Designing a nanobody against a short-chain dehydrogenase/reductase

The chemical problem at this site was how to grip a surface that mixes greasy side chains with polar ones and with exposed backbone. Burying the nonpolar parts is favorable, but a polar group that loses its water needs a new partner. The target was a short-chain dehydrogenase/reductase from Pentapetalae, possibly one domain of a larger protein. All structures were modelled, and the effects on binding are estimates that no experiment has tested.

Target sequence: MWWFERNDLSGFSASSTAEQVTEGIDGSGLTAIVTGASSGIGFETARVLALRGVHVVMAVRNIAAGNEVQGTIIKENPCAKVNAMELDLSSIASVRKFATEFNSSGLPLNILM

Starting nanobody: EVQLVESGGGVVQPGGSLRLSCVASRITYIILQMAWYRQTPGNQRDWLATITYGGIAYYADSVKGRFTVSRDNAKNTVYLQMNSLRPEDTALYYCRDMTHDYWGQGTLVTVSS

Folding the sequences together gives this model.
Amino acid sequence: MWWFERNDLSGFSASSTAEQVTEGIDGSGLTAIVTGASSGIGFETARVLALRGVHVVMAVRNIAAGNEVQGTIIKENPCAKVNAMELDLSSIASVRKFATEFNSSGLPLNILM
Amino acid sequence: EVQLVESGGGVVQPGGSLRLSCVASRITYIILQMAWYRQTPGNQRDWLATITYGGIAYYADSVKGRFTVSRDNAKNTVYLQMNSLRPEDTALYYCRDMTHDYWGQGTLVTVSS
């Protein structure tokens, strides 16, 4: 069984959502890059980190989908600091462009997912 | 440190138009996102629009179709074109650098007959 019994070690169950686990945490001043952020677990991770004040760079292969998701997050939480940036991990040119743009923003990198 | 200065506010009749500008000076990074907010006395600042470095824009429902945000990256300037202005648009308008959480001092817009 691949589920975790986090209740045994941390007081959280393996089924805990990112929202439950991060409740009460202030992420101000932190910056995260979240890959696969346009759907599924990546989207929920990005949404919740932004809710906790983390500056989230959503690294997505499909920039149109990323921009749409960014808009959804911003409409729900206008104070959210989220930014969709294109990243195709199979393309060295894409990785270099992403790194250049990220570095030019002056943001730290604290969390990589 | 970045300094944001809004301009272009003034008095205009209902149905009129104004174009606001927000100039970023002392910039040492690219601003990934800029946003416009407005505030009336006794209320929280209301989000109006966000624009990405690549020019993708998101709007609050209250201004969609009437307001257009644009940016000139070479001049580190963001614009808010406001059309079909209404008395309820009377407010202090702010720009915000969403990358590093700087705010301008605001420019006053008054829509009055």

Residues are numbered sequentially along each chain, not by an antibody scheme. At the start, the binder's CDR1 lay against target Asn83, Ser104 and Ser105. CDR2 met the helix carrying target Asn67 and Gln70, while CDR3 reached target Lys81, Gly106 and Leu107. Each variant was built from, and compared with, the best design so far.

Variant 1. D101W, in CDR3, was predicted to destabilize the complex greatly. Binder Asp101 had formed a salt bridge with target Lys81, whereas tryptophan hydrogen-bonded to target His55 and rested against His55, Lys81 and Val82. The pose shifted, and binder Gln33 lost its hydrogen bond to the target Val82 backbone. The ring's new contacts apparently did not repay these losses.

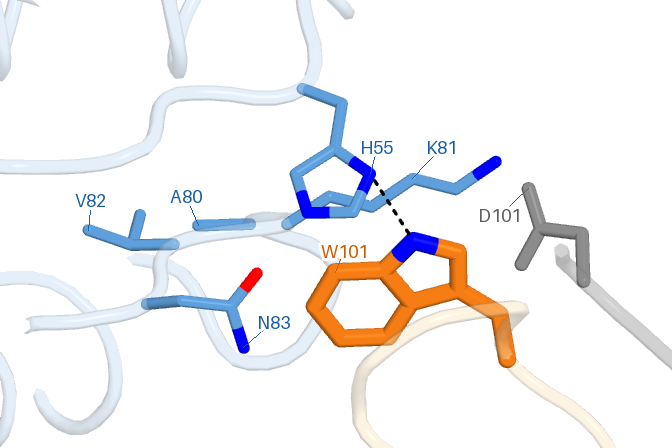
D101W, with the old side chain in gray, the new one in orange and target residues, including His55, Lys81 and Val82, in blue. The close-ups each come from a single predicted structure, whose polar contacts are dashed; the description keeps to bonds found in a majority of the models.

Variant 2. With Y58F, in CDR2, the modelled interaction got weaker. Binder Tyr58 had hydrogen-bonded to the backbone of target Asn67. Phenylalanine, which lacks the hydroxyl, still lay along the target helix but lost that bond and the contact with Ile74, a likely cost in this pose.

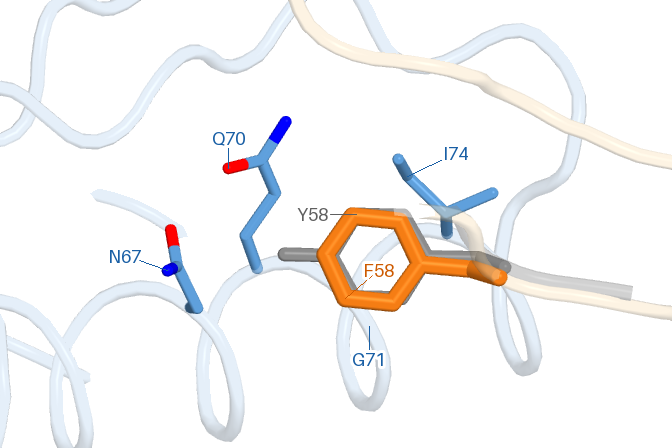
Y58F beside target Asn67, Gln70, Gly71 and Ile74.

Variant 3. Q33W, in CDR1, was predicted to strengthen binding. Binder Gln33 had touched target Asn83 and bonded to the Val82 backbone. Tryptophan spread across target His55, Val57, Asn83, Met85 and Leu107 and hydrogen-bonded to the Ala84 backbone. An indole can cover nonpolar surface while donating a hydrogen bond, which probably suited this mixed patch. The pose shifted, giving binder Met98 a backbone bond to target Asn83 and costing binder Tyr58 its bond to Asn67. This became the best design so far.

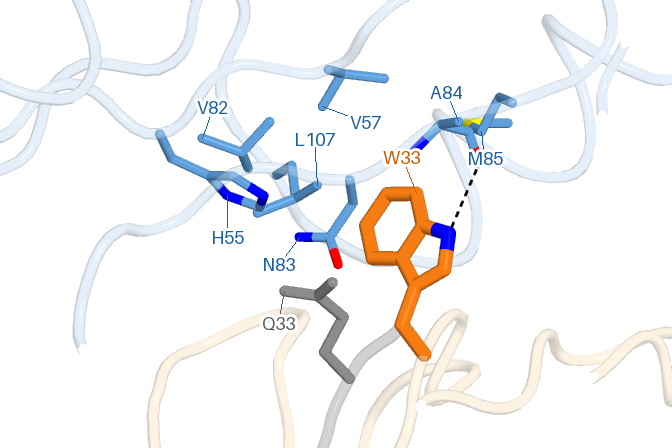
Q33W among target His55, Val57, Asn83, Ala84, Met85 and Leu107.

Variant 4. D101W, now alongside Trp33, was expected to enhance affinity. In the shifted pose, binder Asp101 had merely rested against target Lys81, so there was no salt bridge to give up. Tryptophan kept that contact and both packed against and hydrogen-bonded to target His55, while binder Tyr58 gained a bond to target Gln70. The contrast with variant 1 suggests that a change's value depends on what the old residue is doing in the current pose. Trp101 was carried forward.

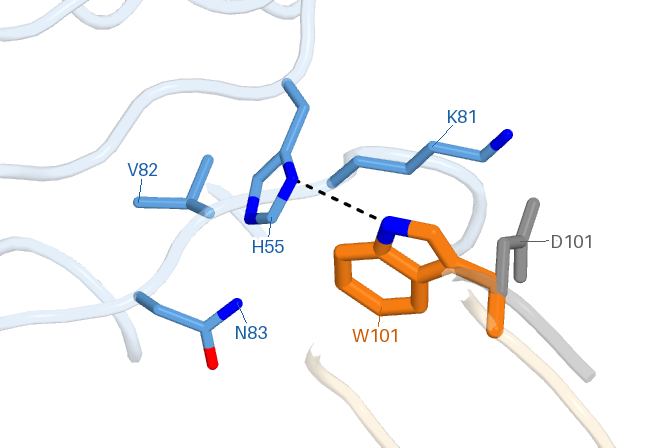
D101W next to target His55 and Lys81.

Variant 5. W33T made the nanobody far less likely to bind, by the model. No reliable pose emerged, so new contacts could not be read. Threonine was probably too short to span target Val57, Met85 and Leu107 as binder Trp33 had.

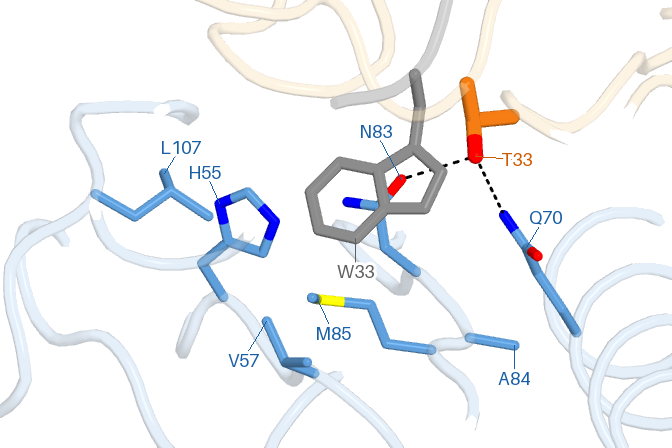
W33T with target Val57, Ala84, Met85 and Leu107.

Variant 6. W33Q and H100L together were predicted to weaken binding severely, and the model could not settle on a placement. The pair removed the indole along with binder His100, which had hydrogen-bonded to the target Ser105 backbone from CDR3. Either loss could have contributed, although Gln33 with Trp101 had already fared poorly in variant 1.

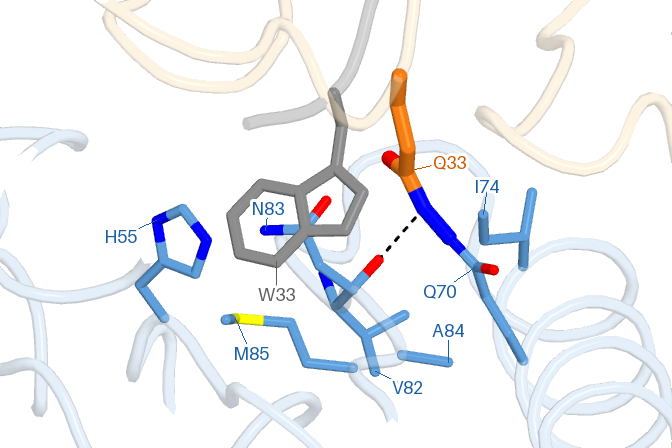
W33Q near target His55, Val82, Asn83, Ala84 and Met85.

Variant 7. W33M was expected to reduce affinity sharply. The binder's position became uncertain. Methionine is nonpolar, but it offers neither a broad flat face nor a side-chain donor for the target Ala84 backbone, so greasiness alone seemed insufficient.

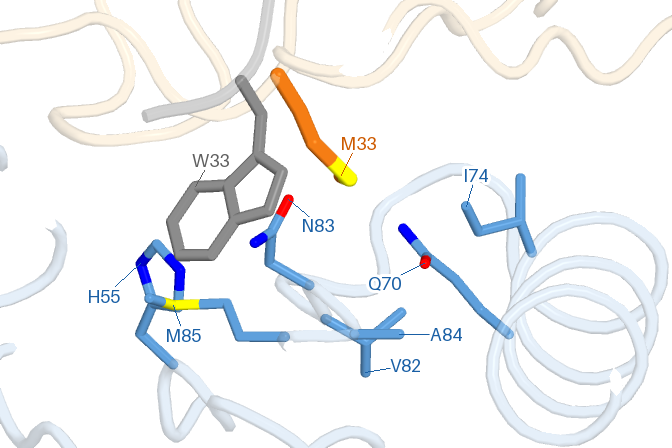
W33M near target Asn83, Ala84 and Met85.

Variant 8. For T99L, in CDR3, the prediction was a strongly destabilized complex. Binder Thr99 had sat against target Leu107, and leucine gave no dependable pose. Pairing two leucines might look attractive, but the larger side chain may have crowded the site or disturbed the loop.

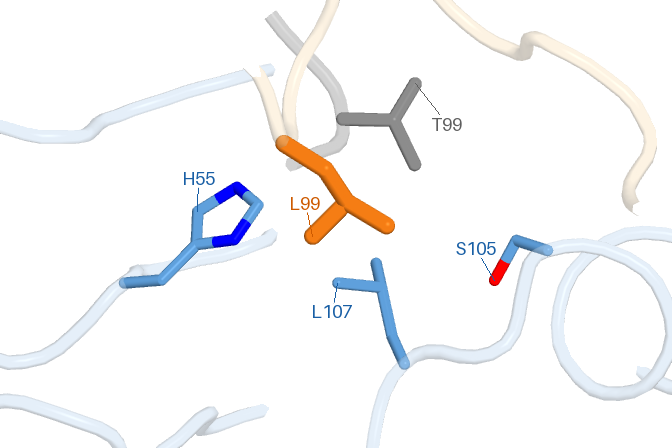
T99L laid onto the earlier design's pose, with target His55, Ser105 and Leu107.

Variant 9. Combining W33F with Y58R left the binder much less likely to bind, by the model. Phenylalanine lacked the indole's donor for target Ala84, and arginine put a flexible, charged chain where a ring had met target Asn67 and Gln70. No trustworthy pose resulted, and the two effects could not be separated.

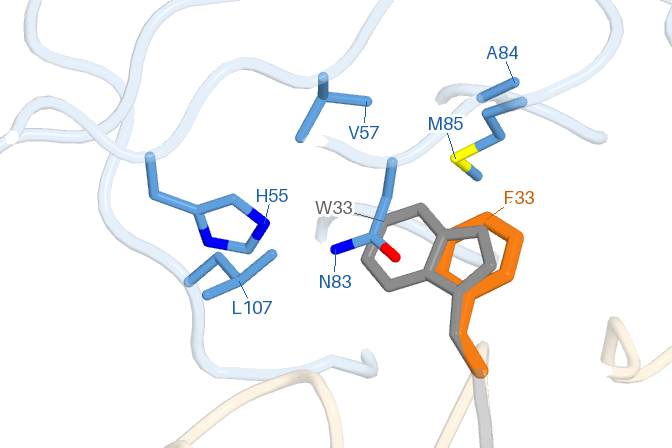
W33F laid onto the earlier design's pose, with target Val57, Ala84, Met85 and Leu107.

Variant 10. I30K, in CDR1, left predicted binding about the same. Like isoleucine, lysine touched target Ser104 and kept the backbone-to-backbone hydrogen bond with it. That bond needs no particular side chain, which may explain the tolerance. The change was not kept.

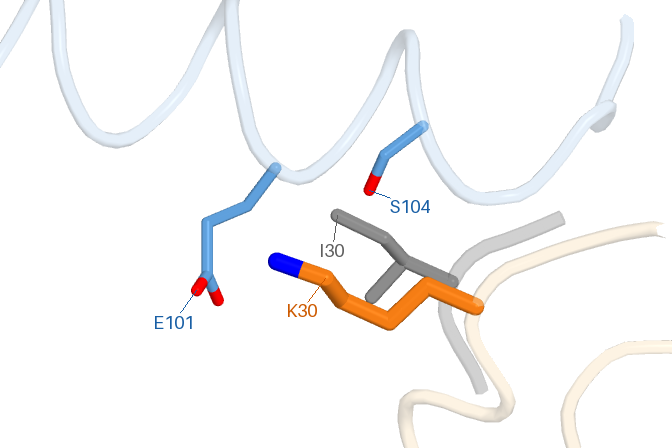
I30K beside target Glu101 and Ser104.

Variant 11. H100Y was predicted to weaken binding greatly. Binder His100 had fitted against target Gly106 and Leu107 while bonding to the Ser105 backbone, but tyrosine yielded no convincing pose. Its longer ring system probably could not place a donor at the same spot.

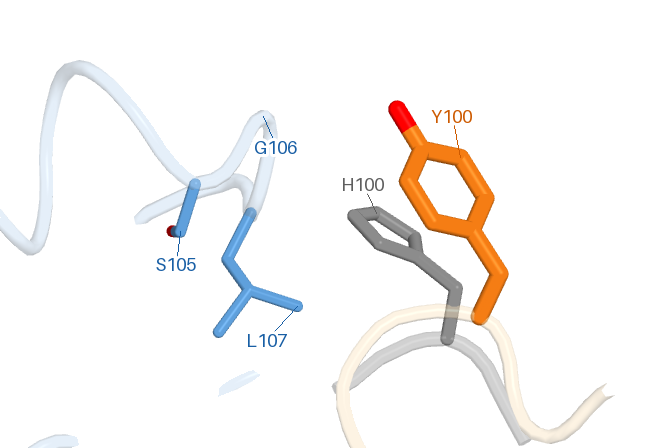
H100Y laid onto the earlier design's pose, with target Ser105, Gly106 and Leu107.

Variant 12. With L32I in CDR1 and H100K in CDR3, the modelled interaction got weaker. Binder Ile32 retained target Met85 and Ser105 but no longer reached Glu101. Binder Lys100 touched only target Gly106, giving up the Ser105 bond and the Leu107 contact. Both positions lost something, so neither could be singled out.

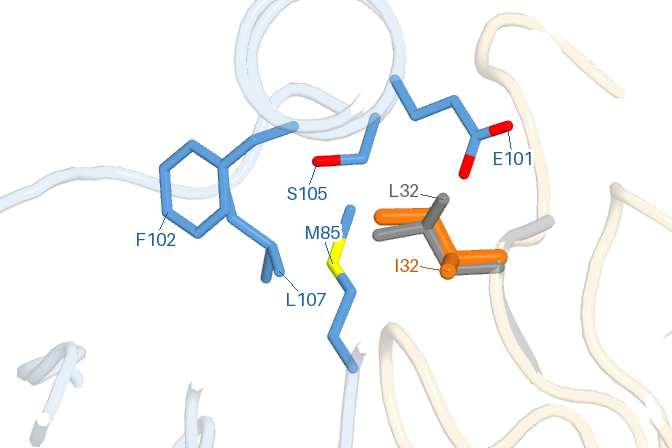
L32I among target Met85, Glu101 and Ser105.

Variant 13. Y29N and L32W, both in CDR1, were expected to reduce affinity substantially. Binder Asn29 kept the contact with target Ser105 and added Gly106. Binder Trp32 held only target Glu101, losing Met85 and Ser105, and binder Tyr58 lost its bond to target Gln70. The bulky ring may have fitted poorly, though the change at position 29 could also have mattered.

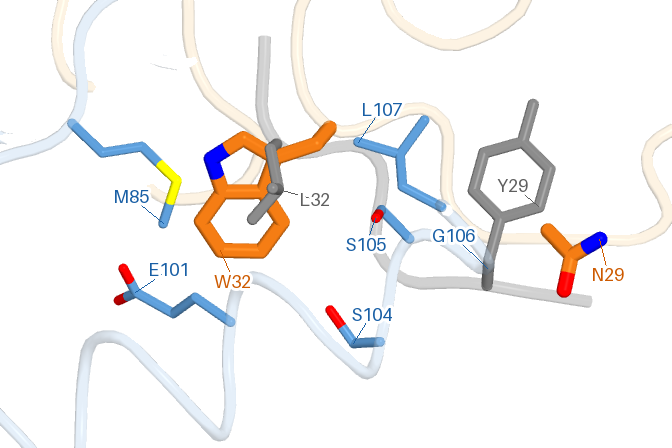
L32W and Y29N with target Met85, Glu101, Ser105 and Gly106.

Variant 14. M98S, in CDR3, had essentially no effect on the modelled interaction. Serine preserved the backbone hydrogen bond to target Asn83, suggesting that the binder's methionine side chain had contributed little. Met98 was retained.

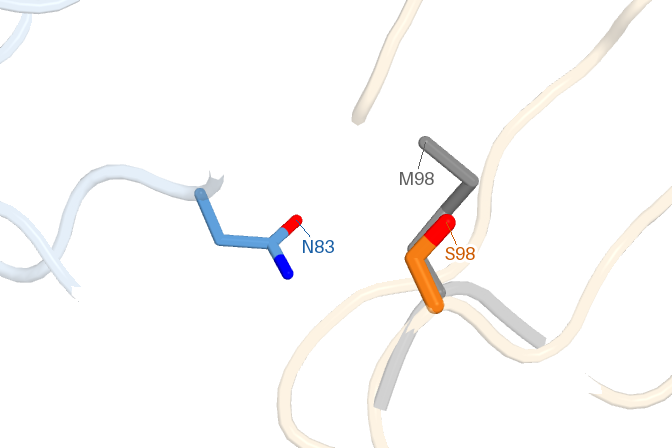
M98S beside target Asn83.

Variant 15. L32Y alone was predicted to destabilize the complex severely. Binder Leu32 had nestled among target Met85, Glu101 and Ser105, whereas tyrosine left the pose unresolved. Together with variant 13, this suggested a space poorly shaped for large aromatic rings.

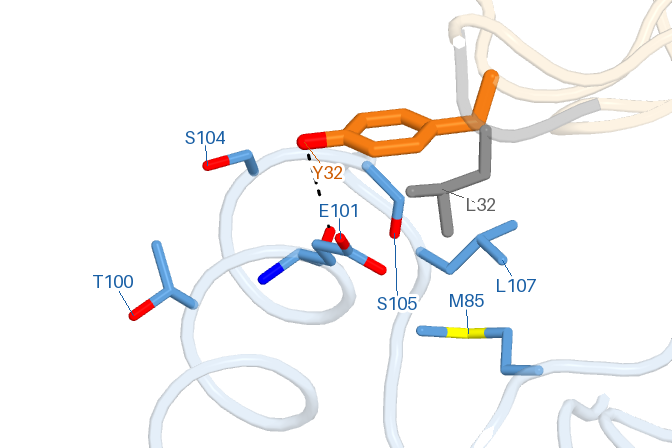
L32Y among target Met85, Glu101 and Ser105.

Variant 16. After Y53D, in CDR2, the nanobody was far less likely to bind, by the model, and had no well-defined pose. Binder Tyr53 had only grazed target Glu101, so lost contact hardly explained the result. Repulsion between the new aspartate and that glutamate was one possible cause.

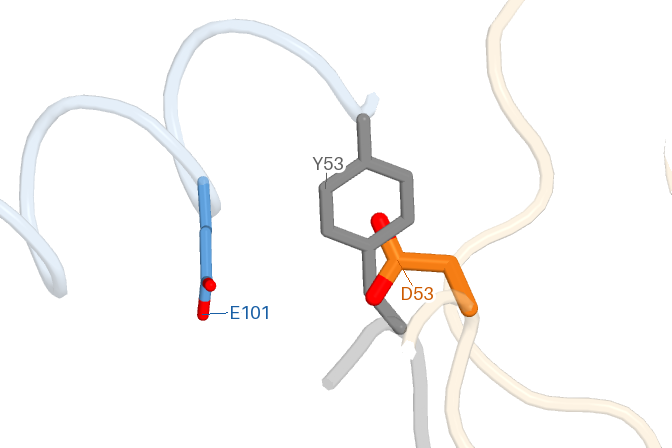
Y53D near target Glu101.

Variant 17. T52N and Y58F, both in CDR2, were together predicted to strengthen binding. Binder Thr52 had made no consistent contact, and asparagine just brushed target Ile63, which binder Ile56 ceased to touch. Binder Phe58 lay against target Asn67 and Gln70 without tyrosine's hydrogen bond to Gln70. These contacts did not explain the gain, and neither change could take the credit alone. Unlike in variant 2, however, the Asn67 backbone bond was already gone before the hydroxyl was removed. Both changes were kept.

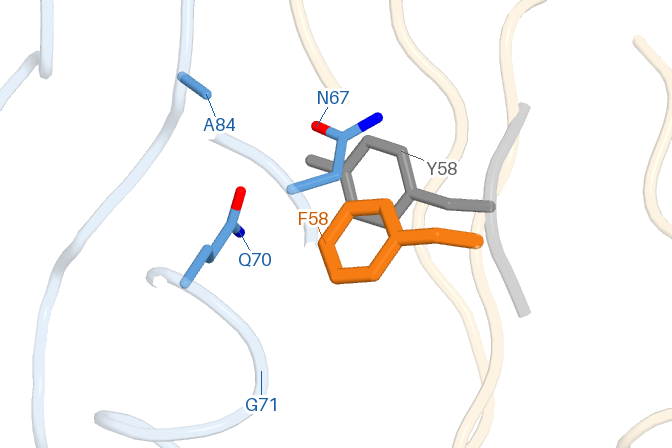
Y58F beside target Asn67, Gln70 and Gly71.

Variant 17 was the best design overall. It carried Q33W, T52N, Y58F and D101W, had a confidently modelled interface, and was predicted to bind far more strongly than the starting nanobody.

Final nanobody: EVQLVESGGGVVQPGGSLRLSCVASRITYIILWMAWYRQTPGNQRDWLATINYGGIAFYADSVKGRFTVSRDNAKNTVYLQMNSLRPEDTALYYCRDMTHWYWGQGTLVTVSS

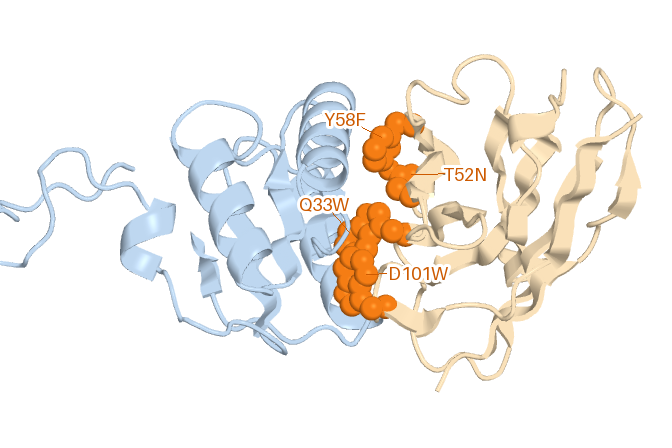
The whole final complex, with the target in pale blue, the binder in pale orange and the side chains that differ from the start as orange spheres.

For this target, the predictions favored tryptophan at binder position 33, covering target Val57, Asn83, Met85 and Leu107 and bonding to the Ala84 backbone. With that in place, they favored a second tryptophan at binder position 101, against target His55 and Lys81. Around these, they preferred leucine at 32 by target Met85, a small threonine at 99 by Leu107, and histidine at 100 for the Ser105 backbone. Binder position 58 suited an aromatic ring along target Asn67 and Gln70, with phenylalanine favored only in the later design that also had Asn52. Binder positions 30 and 98 hydrogen-bonded through their backbones and tolerated the replacements tried. The predictions argued against smaller residues at binder position 33, large rings at 32, leucine at 99, tyrosine at 100, and aspartate at 53 near target Glu101.